An arginine on one of the target's helices is the most distinctive residue of this site: it carries a positive charge at the end of a long carbon chain, so it can attract acids and also lie against greasy neighbors. In the starting design it meets a leucine, an aspartate and an alanine of the binder. The target is a GNAT-family acetyltransferase from Neolewinella agarilytica, or perhaps one domain of it; enzymes of this family transfer acetyl groups from acetyl-CoA. The binder is a minibinder of 69 residues. Every structure and every effect described here comes from a prediction model, not a measurement, and real binding may differ.

Target sequence: MVVEKYNTINKIAAFPVEGFKALQQESQLEGYRFLLRLEKDWLNGTNTFSAAGEGLYEVRAQGELVAIGGINTDPYGASAADGRLRRFYVKEAYRRKGVGKMLVDFILQQHAANFERVSLYTGELAAGAFYVRCGFEKVLGEEKVSHRIELNS

Starting binder sequence: MPLFRQLTRSQRRRFMREAIEQGRQQGLTAAEVFLRLWDENDDFDENDFKYIPNLTPEDLRILRRALAQ

Here is the predicted structure of the unmutated complex.
């Protein structure tokens, strides 16, 4: 697959979006379940990424859904100024082509005014290295946080 | 099913122990049992596997991969 010189990033306002089922199925084959949780929580209203400072985004290449990712107010955080990056998945064929970093950078830039810090959890070394390249620092000794970024406005 | 998040800590551990034992009688690993509970119920969050006693390193790796993010 040739890397596109342009991709579109759109805020998701209604769910599911075109192509989501295929992305969800790919992620399940890799052992991930959080895209199933994303769909369930949206459809039952428990998390539609709609509180102040929240958002869910898609990336499309030539109309094809190739990545999804969002930001919530951190449910484990000390205050509304704590965000959490959630539900982040890049289609396998589009990995290591800058799509993931572009989406993370976009989300952090769009939501910088809402959060003083953003946390996430991954136990996977490759995913951890990716987030360090996005500017996150590895965090040790916290059950629910593997990486965090402090945001400067 | 009773709301899991309404249970005390000890009741949560008992619930998980019983679920894991029942699943083991059916040939399921602890990770497989929790993922079914997670998939089928709104009442579990991604860290509730901590109530499962004696998780193997492999079960933990599978759960952390599946549920984080």
């Amino acid at each position: 697959m040739v890397v596109e010189k342009y991709n579109t990033i759109n805020k998701i306002a209604a769910f599911p979006v075109e192509g989501f089922k295929a992305l969800q199925q790919e992620s399940q084959l890799e052992g991930y379940r959080f895209l199933l949780r994303l769909e369930k929580d949206w459809l039952n209203g428990t998390n539609t990424f709609s509180a102040a400072g929240e958002g869910l985004y898609e990336v499309r290449a030539q109309g094809e859904l190739v990545a999804i990712g969002g930001i919530n107010t951190d449910p484990y955080g000390a205050s509304a100024a704590d965000g959490r990056l959630r539900r982040f998945y890049v289609k396998e064929a589009y990995r290591r082509k800058g799509v993931g970093k572009m989406l993370v950078d976009f989300i952090l830039q769009q939501h910088a005014a809402n959060f003083e810090r953003v946390s996430l959890y991954t136990g996977e070394l490759a995913a951890g290295a990716f987030y360090v390249r996005c500017g996150f620092e590895k965090v040790l000794g916290e059950e629910k946080v593997s990486h965090r970024i402090e945001l400067n406005s | 099913m009773p709301l899991f998040r309404q249970l005390t800590r000890s009741q949560r551990r008992r619930f998980m122990r019983e679920a894991i034992e029942q699943g083991r009688q059916q040939g399921l690993t602890a990770a497989e049992v929790f993922l079914r509970l997670w998939d089928e119920n709104d009442d579990f969050d991604e860290n509730d596997f901590k109530y499962i006693p004696n998780l193997t390193p492999e079960d933990l790796r599978i759960l952390r991969r599946a549920l984080a993010q």

That arginine is target Arg33. Near it the target offers more positive charge (Arg37, Lys40, Arg86, Arg87), some acids (Glu30, Asp41, Glu124, Glu143) and several aromatic rings (Phe34, Tyr76, Tyr121). The binder covers this surface with its helix 2, the loop that follows, and helix 3 with the chain's end. Each variant below alters the incumbent, the best design so far, which at first is the starting design.

## Arg65→Gln and Ala66→Met

Two neighbors on binder helix 3 change together. The variant is less likely to bind, by the model, and the starting design remains the incumbent. Arg65 had hydrogen-bonded to target Tyr32 and the backbone of Glu30 and formed a salt bridge with Glu124, while Ala66 lay against Arg33 and paired with it backbone to backbone. The model finds no reliable placement for the new side chains, so the contacts cannot explain the result or divide the blame.

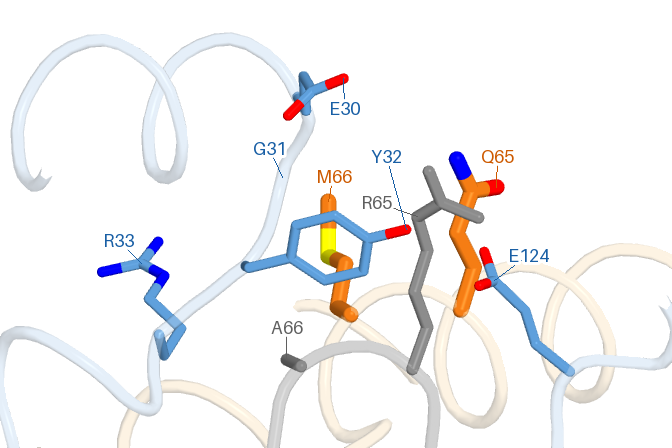
Arg65→Gln and Ala66→Met near target Glu30, Tyr32, Arg33 and Glu124, with the old side chains gray, the new ones orange and the target's residues blue. Here and below, any dashes link polar atoms that lie close in one sampled model; the discussion ignores those that don't recur across predictions.

## Asp39→Ile and Glu46→Lys

One replacement is on helix 2, the other in the loop after it. Together they are expected to hurt, and the incumbent stands. Asp39 had formed a salt bridge with target Arg33, and Glu46 another with Arg86 plus a hydrogen bond to Tyr76. The new placement is again unreliable, but Lys46 would bring positive charge toward Arg86, which may be part of the problem.

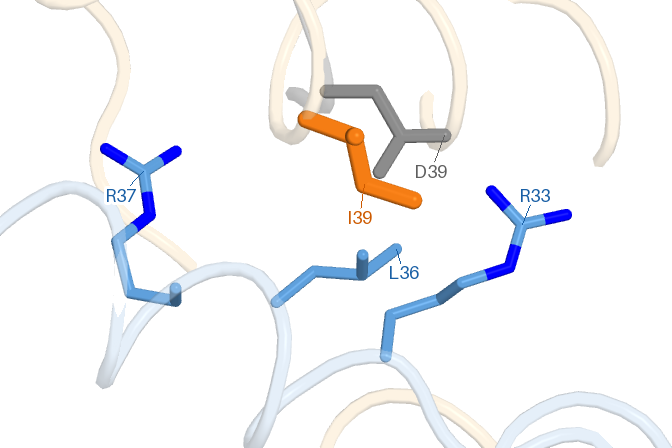
Asp39→Ile, laid onto the earlier design's pose, near target Arg33, Leu36 and Arg37.

## Asn47→Phe

This single replacement is in the loop after helix 2. The variant is far more likely to bind, by the model, and becomes the incumbent. Asn47 had only grazed target Glu143 and Lys144; Phe47 rests against Tyr76, Tyr121 and Lys144, and the neighboring Glu46 now lies against Tyr76 as well. A large aromatic side chain probably suits this pair of tyrosines better than a small polar one.

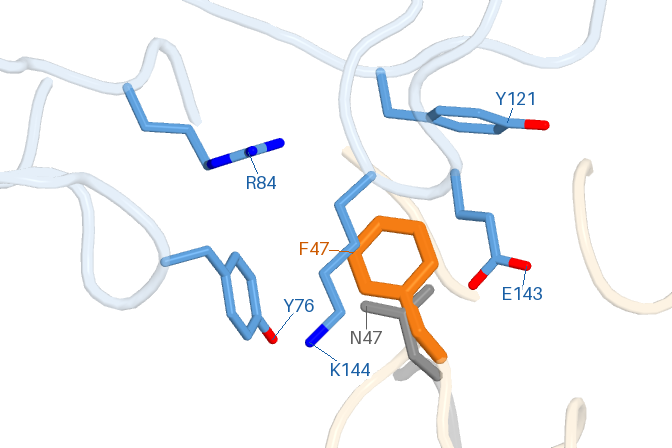
Asn47→Phe near target Tyr76, Tyr121, Glu143 and Lys144.

## Trp38→Tyr

On helix 2, one aromatic residue replaces another. The variant is about as likely to bind as the incumbent, by the model, and is not carried forward. Tyr38 keeps what Trp38 had: contact with target Arg33 and Arg37, and a hydrogen bond from its own backbone to Arg37. The likely reason for so little change is that the aromatic character survives.

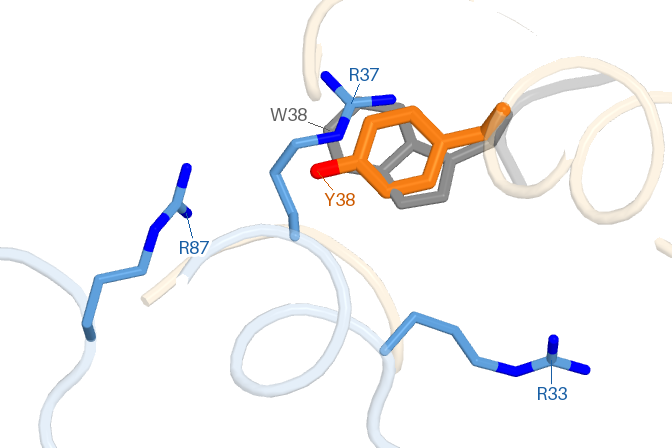
Trp38→Tyr near target Arg33, Arg37 and Arg87.

## Phe47→Gln

The loop position 47 changes again, alone. The replacement is expected to hurt badly, and the incumbent keeps Phe47. Gln47 has no lasting contact with the target, whereas Phe47 touched Tyr76, Tyr121 and Lys144. Backbone hydrogen bonds from binder residues 38, 39 and 41 also disappear. As with asparagine, a polar side chain seems a poor partner for the tyrosines.

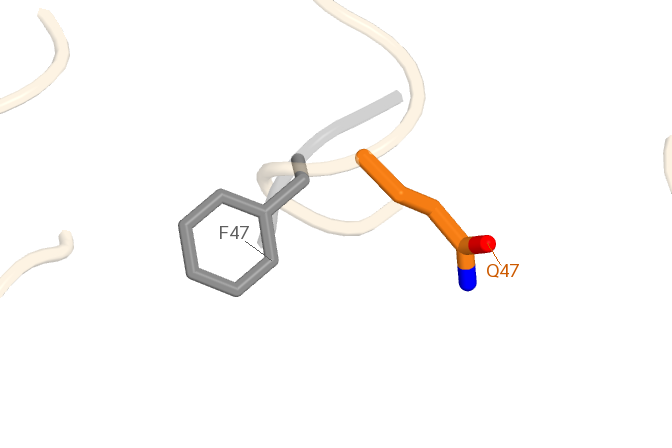
Phe47→Gln, with the old binder laid onto the new pose and no target residue close enough to be drawn.

## Arg65→Met

On helix 3, a charged side chain gives way to an uncharged one of similar length. By the model, binding is about equally likely, so the incumbent stays. Met65 gives up Arg65's hydrogen bonds to target Tyr32 and the Glu30 backbone, and its salt bridge with Glu124. It still lies against Tyr32 and Glu124, and adds Gly31. Contact along a long side chain may make up for the lost polar bonds.

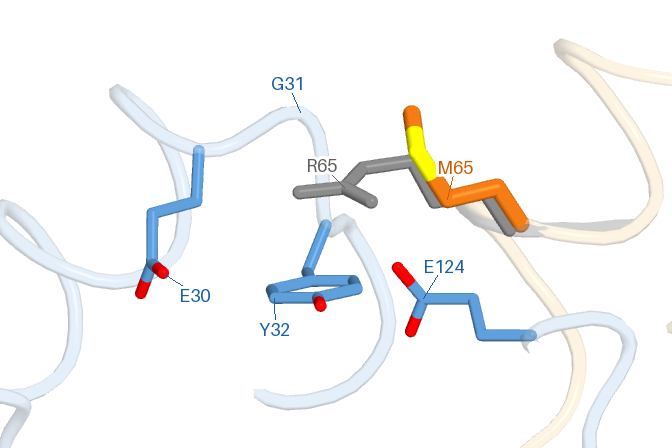
Arg65→Met near target Glu30, Gly31, Tyr32 and Glu124.

## Leu35→Gly and Gln69→Trp

One replacement is on helix 2, the other at the binder's last residue. The pair is far less likely to bind, by the model, and the incumbent is unchanged. Gly35 has no side chain to lay against target Arg33, though its backbone hydrogen-bonds there. Trp69 gains contact with Thr122 and Ala127 but loses Gln69's hydrogen bond to Tyr131. The lost leucine is a plausible cause, yet the two effects cannot be separated.

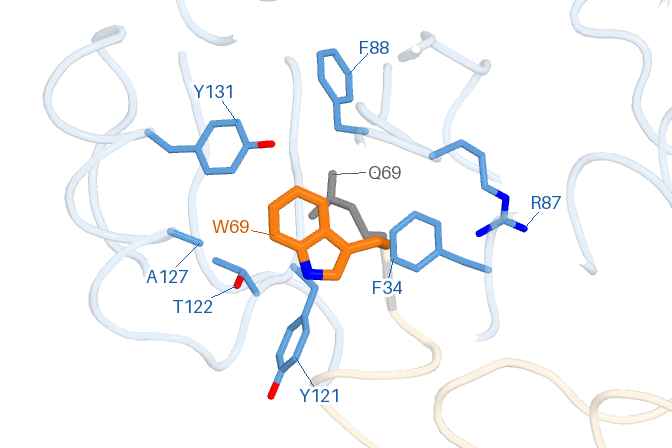
Gln69→Trp near target Phe34, Arg87, Phe88, Thr122, Ala127 and Tyr131.

## Asp42→Ser and Arg65→Lys

These replacements are in the loop after helix 2 and on helix 3. Together they are expected to help, and the variant becomes the incumbent. Asp42 had a salt bridge with target Lys40 but also sat close to the like-charged Asp41; Ser42 hydrogen-bonds to both Asp41 and Asn44. Lys65 keeps the hydrogen bond to the Glu30 backbone and the contact with Tyr32 and Glu124. Relief of the clash of charges at Asp41 is one likely contribution, but the pair shares the credit.

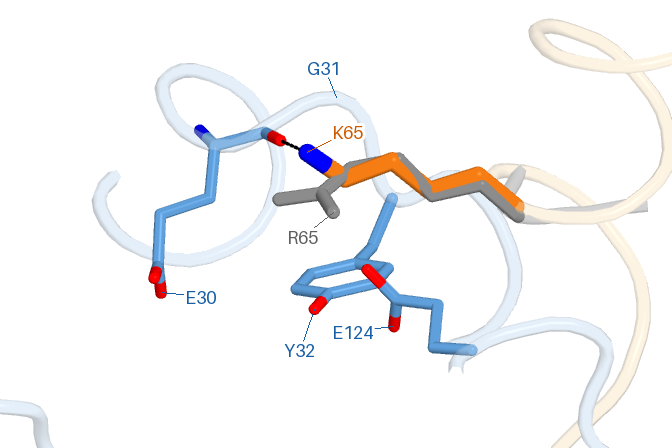
Arg65→Lys near target Glu30, Tyr32 and Glu124.

## Ser42→Lys and Leu67→Met

The loop position changes again, this time with a helix 3 residue. The variant is far less likely to bind, by the model, and is dropped. Lys42 loses both of Ser42's hydrogen bonds, to target Asp41 and Asn44, and leans on Thr46 instead. Residue 67 makes only slight contact before and after. The long side chain may simply be too big to replace serine here, though the double change leaves that open.

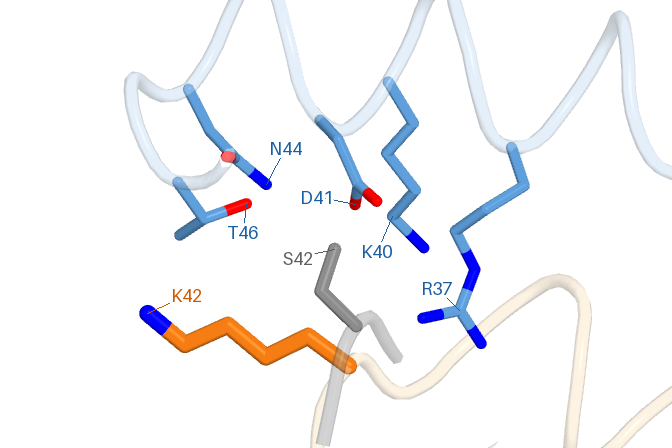
Ser42→Lys near target Lys40, Asp41, Asn44 and Thr46.

## Ser42→Tyr and Lys65→Ala

The same loop residue now changes along with position 65 on helix 3. The combination is expected to hurt badly, and the incumbent remains. Tyr42 lies against target Lys40 without the hydrogen bonds to Asp41 and Asn44. Ala65 is too short to keep Lys65's bond to the Glu30 backbone or its contact with Tyr32. Either loss of fit could matter, and nothing here separates them.

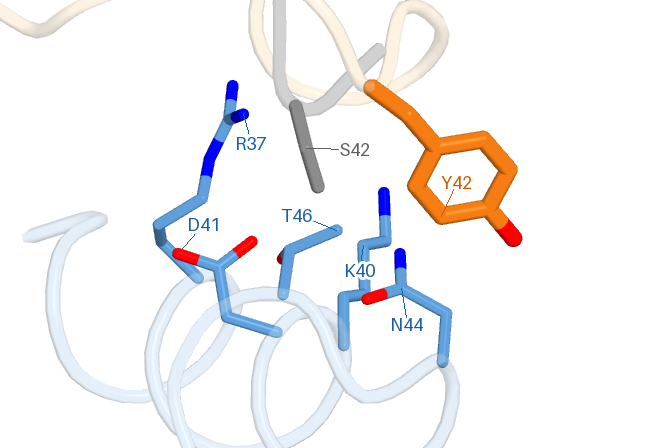
Ser42→Tyr near target Arg37, Lys40, Asp41, Asn44 and Thr46.

## Trp38→Tyr and Asp39→Val

Two adjacent residues on helix 2 change. The variant is more likely to bind, by the model, and becomes the incumbent. Tyr38 keeps its contact and backbone bond with target Arg37 and adds a hydrogen bond to Arg87. Val39 gives up Asp39's salt bridge with Arg33 but rests against Arg33 and Leu36. Ser42 also gains a hydrogen bond to Thr46. A greasy side chain probably suits Leu36 better than an acid, though the gain belongs to the pair.

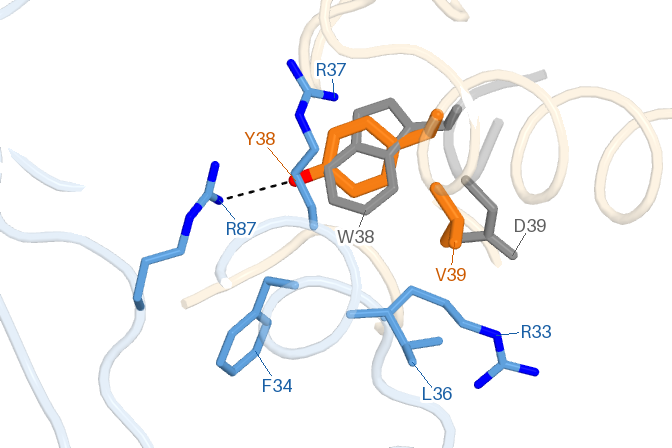
Trp38→Tyr and Asp39→Val near target Arg33, Leu36, Arg37 and Arg87.

## Tyr38→Arg and Ala66→Val

One replacement is on helix 2 and one on helix 3. This variant is far less likely to bind, by the model, and the incumbent holds. Arg38 sits close to target Arg37 and Arg87, where like charges should repel. Val66 loses Ala66's backbone pairing with Arg33 and touches Gly31 and Tyr32 instead. Both changes look unfavorable, in unknown proportion.

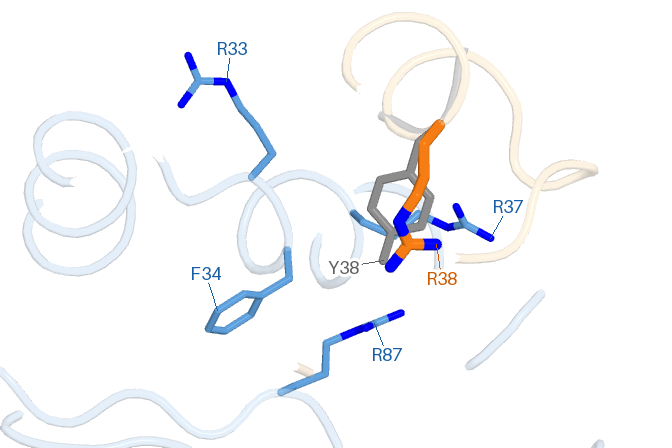
Tyr38→Arg near target Arg33, Phe34, Arg37 and Arg87.

## Val39→Ser and Ser42→Asp

Helix 2 and the loop after it each take a replacement. The pair is expected to hurt badly, and neither is kept. Ser39 only brushes target Arg33 and Leu36, which Val39 had covered. Asp42 keeps its hydrogen bond to Asn44 but loses those to Asp41 and Thr46. Lost greasy contact and added negative charge beside Asp41 are both plausible causes.

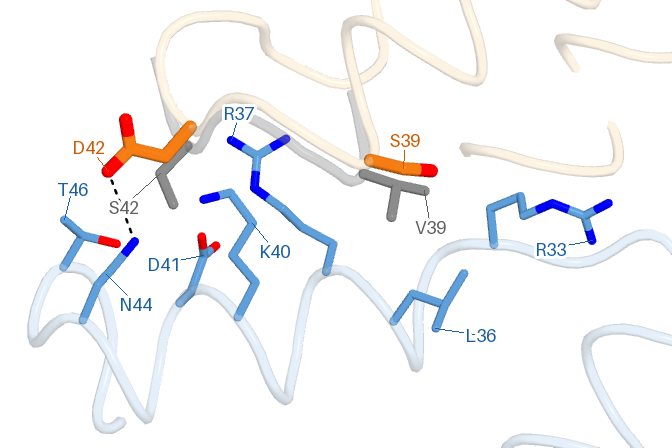
Val39→Ser and Ser42→Asp near target Arg33, Leu36, Asp41, Asn44 and Thr46.

## Glu46→Phe and Ala66→Tyr

A loop residue and a helix 3 residue both become aromatic. The variant is far less likely to bind, by the model, and the incumbent is retained. Phe46 touches target Tyr121 but cannot replace Glu46's salt bridge with Arg86 or its hydrogen bond to Tyr76. Tyr66 keeps the backbone pairing with Arg33 while reaching over Gly31 and Tyr32. The lost charge pairing is a likely factor; the share due to Tyr66 is unknown.

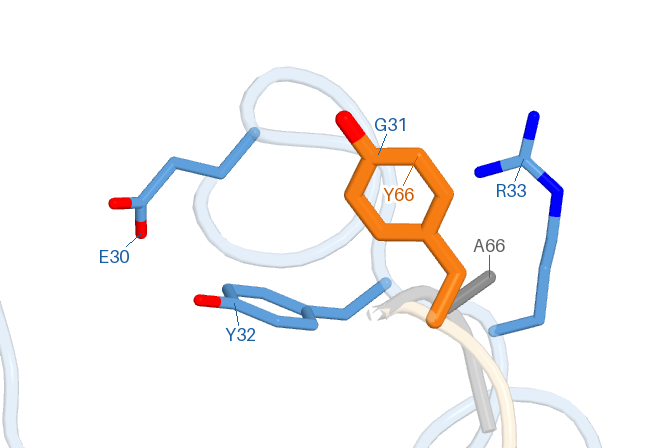
Ala66→Tyr near target Glu30, Gly31, Tyr32 and Arg33.

## Ser42→Asp

The loop replacement now stands alone. It is expected to hurt, and Ser42 stays in the incumbent. Asp42 retains the hydrogen bond to target Asn44 and the one from its own backbone to Arg37, but not the bonds to Asp41 and Thr46. Negative charge next to Asp41 is the probable reason.

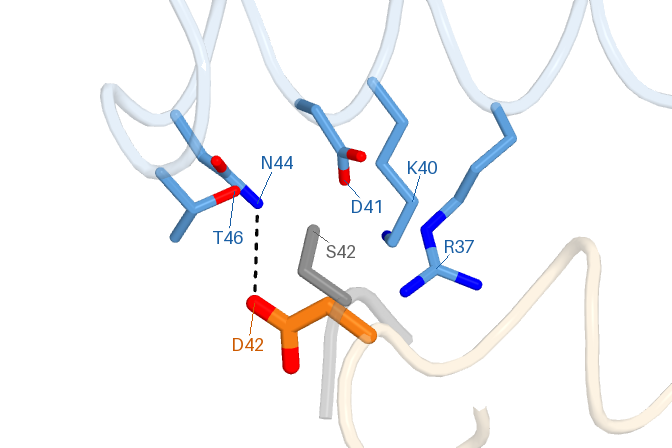
Ser42→Asp near target Arg37, Asp41, Asn44 and Thr46.

## Tyr38→Glu

On helix 2, an acid replaces the aromatic residue. By the model the variant is less likely to bind, and the incumbent is unchanged. Glu38 gains a salt bridge with target Arg37, yet the hydrogen bond to Arg87 goes, and Leu35 loses its contact with Arg33. The new charge pair apparently does not repay the loss of the aromatic ring.

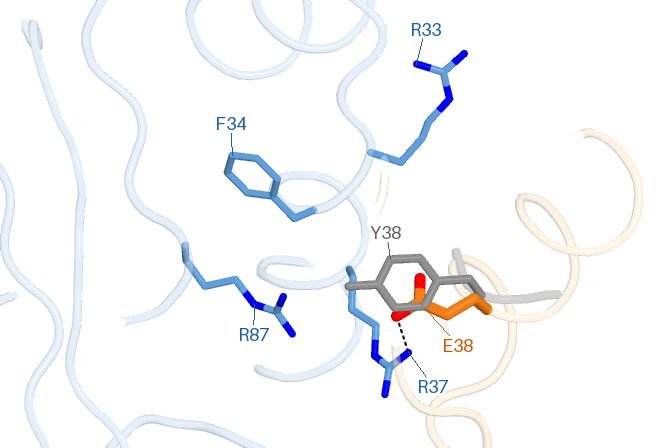
Tyr38→Glu near target Arg33, Phe34, Arg37 and Arg87.

## Glu46→Leu and Ala68→Gly

Both replacements are in loops, the second near the chain's end. Together they make binding less likely, by the model, and are not adopted. Leu46 scarcely reaches target Tyr121 and has no charge to pair with Arg86. Gly68 loses most of Ala68's contact with Thr122. The missing acid may weigh more, but that is not isolated.

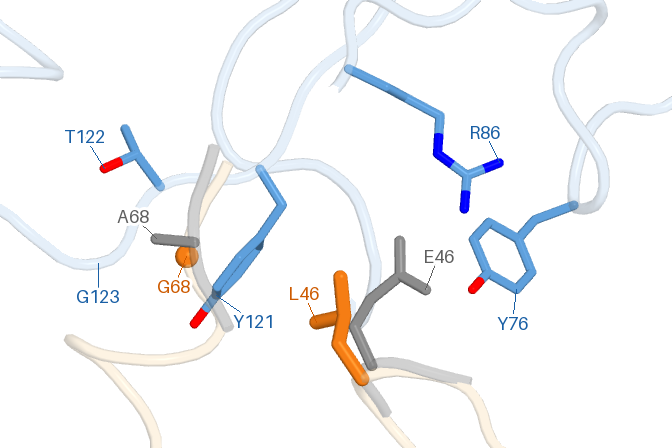
Glu46→Leu and Ala68→Gly near target Tyr76, Arg86, Tyr121 and Thr122.

## Leu35→Gln and Asp45→Phe

The changes are on helix 2 and in the following loop. This variant is expected to hurt badly, and the incumbent survives. Gln35 still lies against target Arg33. Phe45 rests against Pro75 and Tyr76 but loses Asp45's hydrogen bond to Tyr76. The whole binder shifts, and Val39 comes away from Arg33. Lost polarity at position 45 may contribute, but the contacts do not settle which replacement moves the binder.

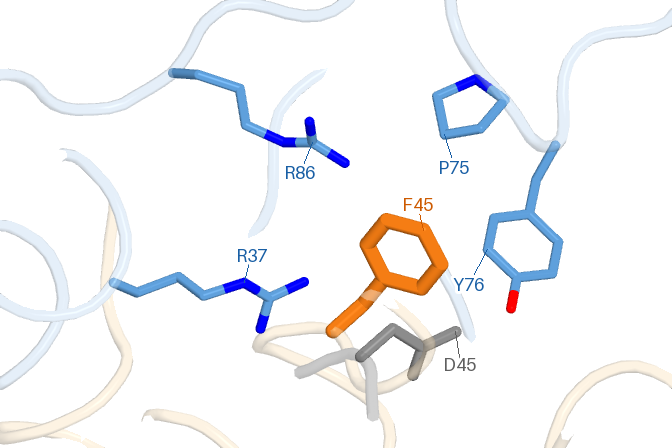
Asp45→Phe near target Arg37, Pro75, Tyr76 and Arg86.

## The best design

The overall best is therefore the incumbent set by Trp38→Tyr and Asp39→Val, which also carries Asn47→Phe, Asp42→Ser and Arg65→Lys. By the model, it is far more likely to bind than the starting design.

Final binder sequence: MPLFRQLTRSQRRRFMREAIEQGRQQGLTAAEVFLRLYVENSDFDEFDFKYIPNLTPEDLRILRKALAQ

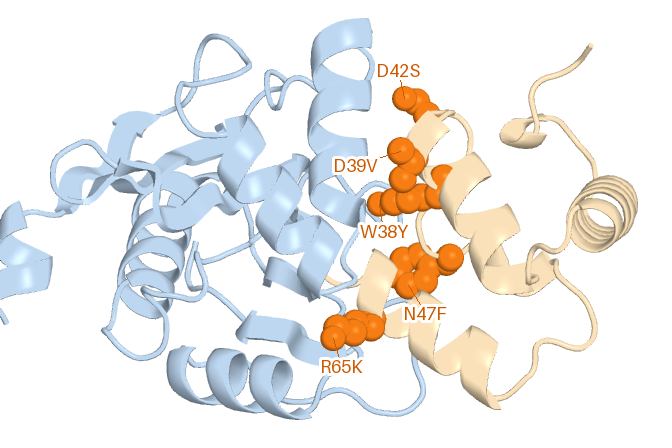
The whole final complex, with the target pale blue, the binder pale orange and the side chains that differ from the start shown as orange spheres.

## What this target wants from a binder

The clearest lesson is at binder position 47. The predictions favor a large aromatic side chain against target Tyr76, Tyr121 and Lys144, and disfavor the polar asparagine and glutamine.

Position 38, beside target Arg37 and Arg87, favors an aromatic residue: tryptophan and tyrosine score alike when exchanged alone, glutamate does worse, and arginine fares badly in a pair. At position 39, valine appears to suit Arg33 and Leu36, but every change there came with another, and isoleucine did poorly alongside Glu46→Lys.

Position 42 favors a small, uncharged polar residue near target Asp41 and Asn44. Aspartate is disfavored even alone; lysine and tyrosine fail only in company. Position 65 seems to want a long side chain lying along Tyr32 and Glu124, and a charge there looks optional, since methionine matches arginine.

Other advice is more tentative, because each change was paired. It seems prudent to keep Glu46 for target Arg86, Leu35 for Arg33, Asp45 for Tyr76, and the small Ala66 where the chains pair at Arg33. Above all, the predictions advise against placing positive charge beside the target's arginines, negative charge beside Asp41, or a polar side chain between the tyrosines.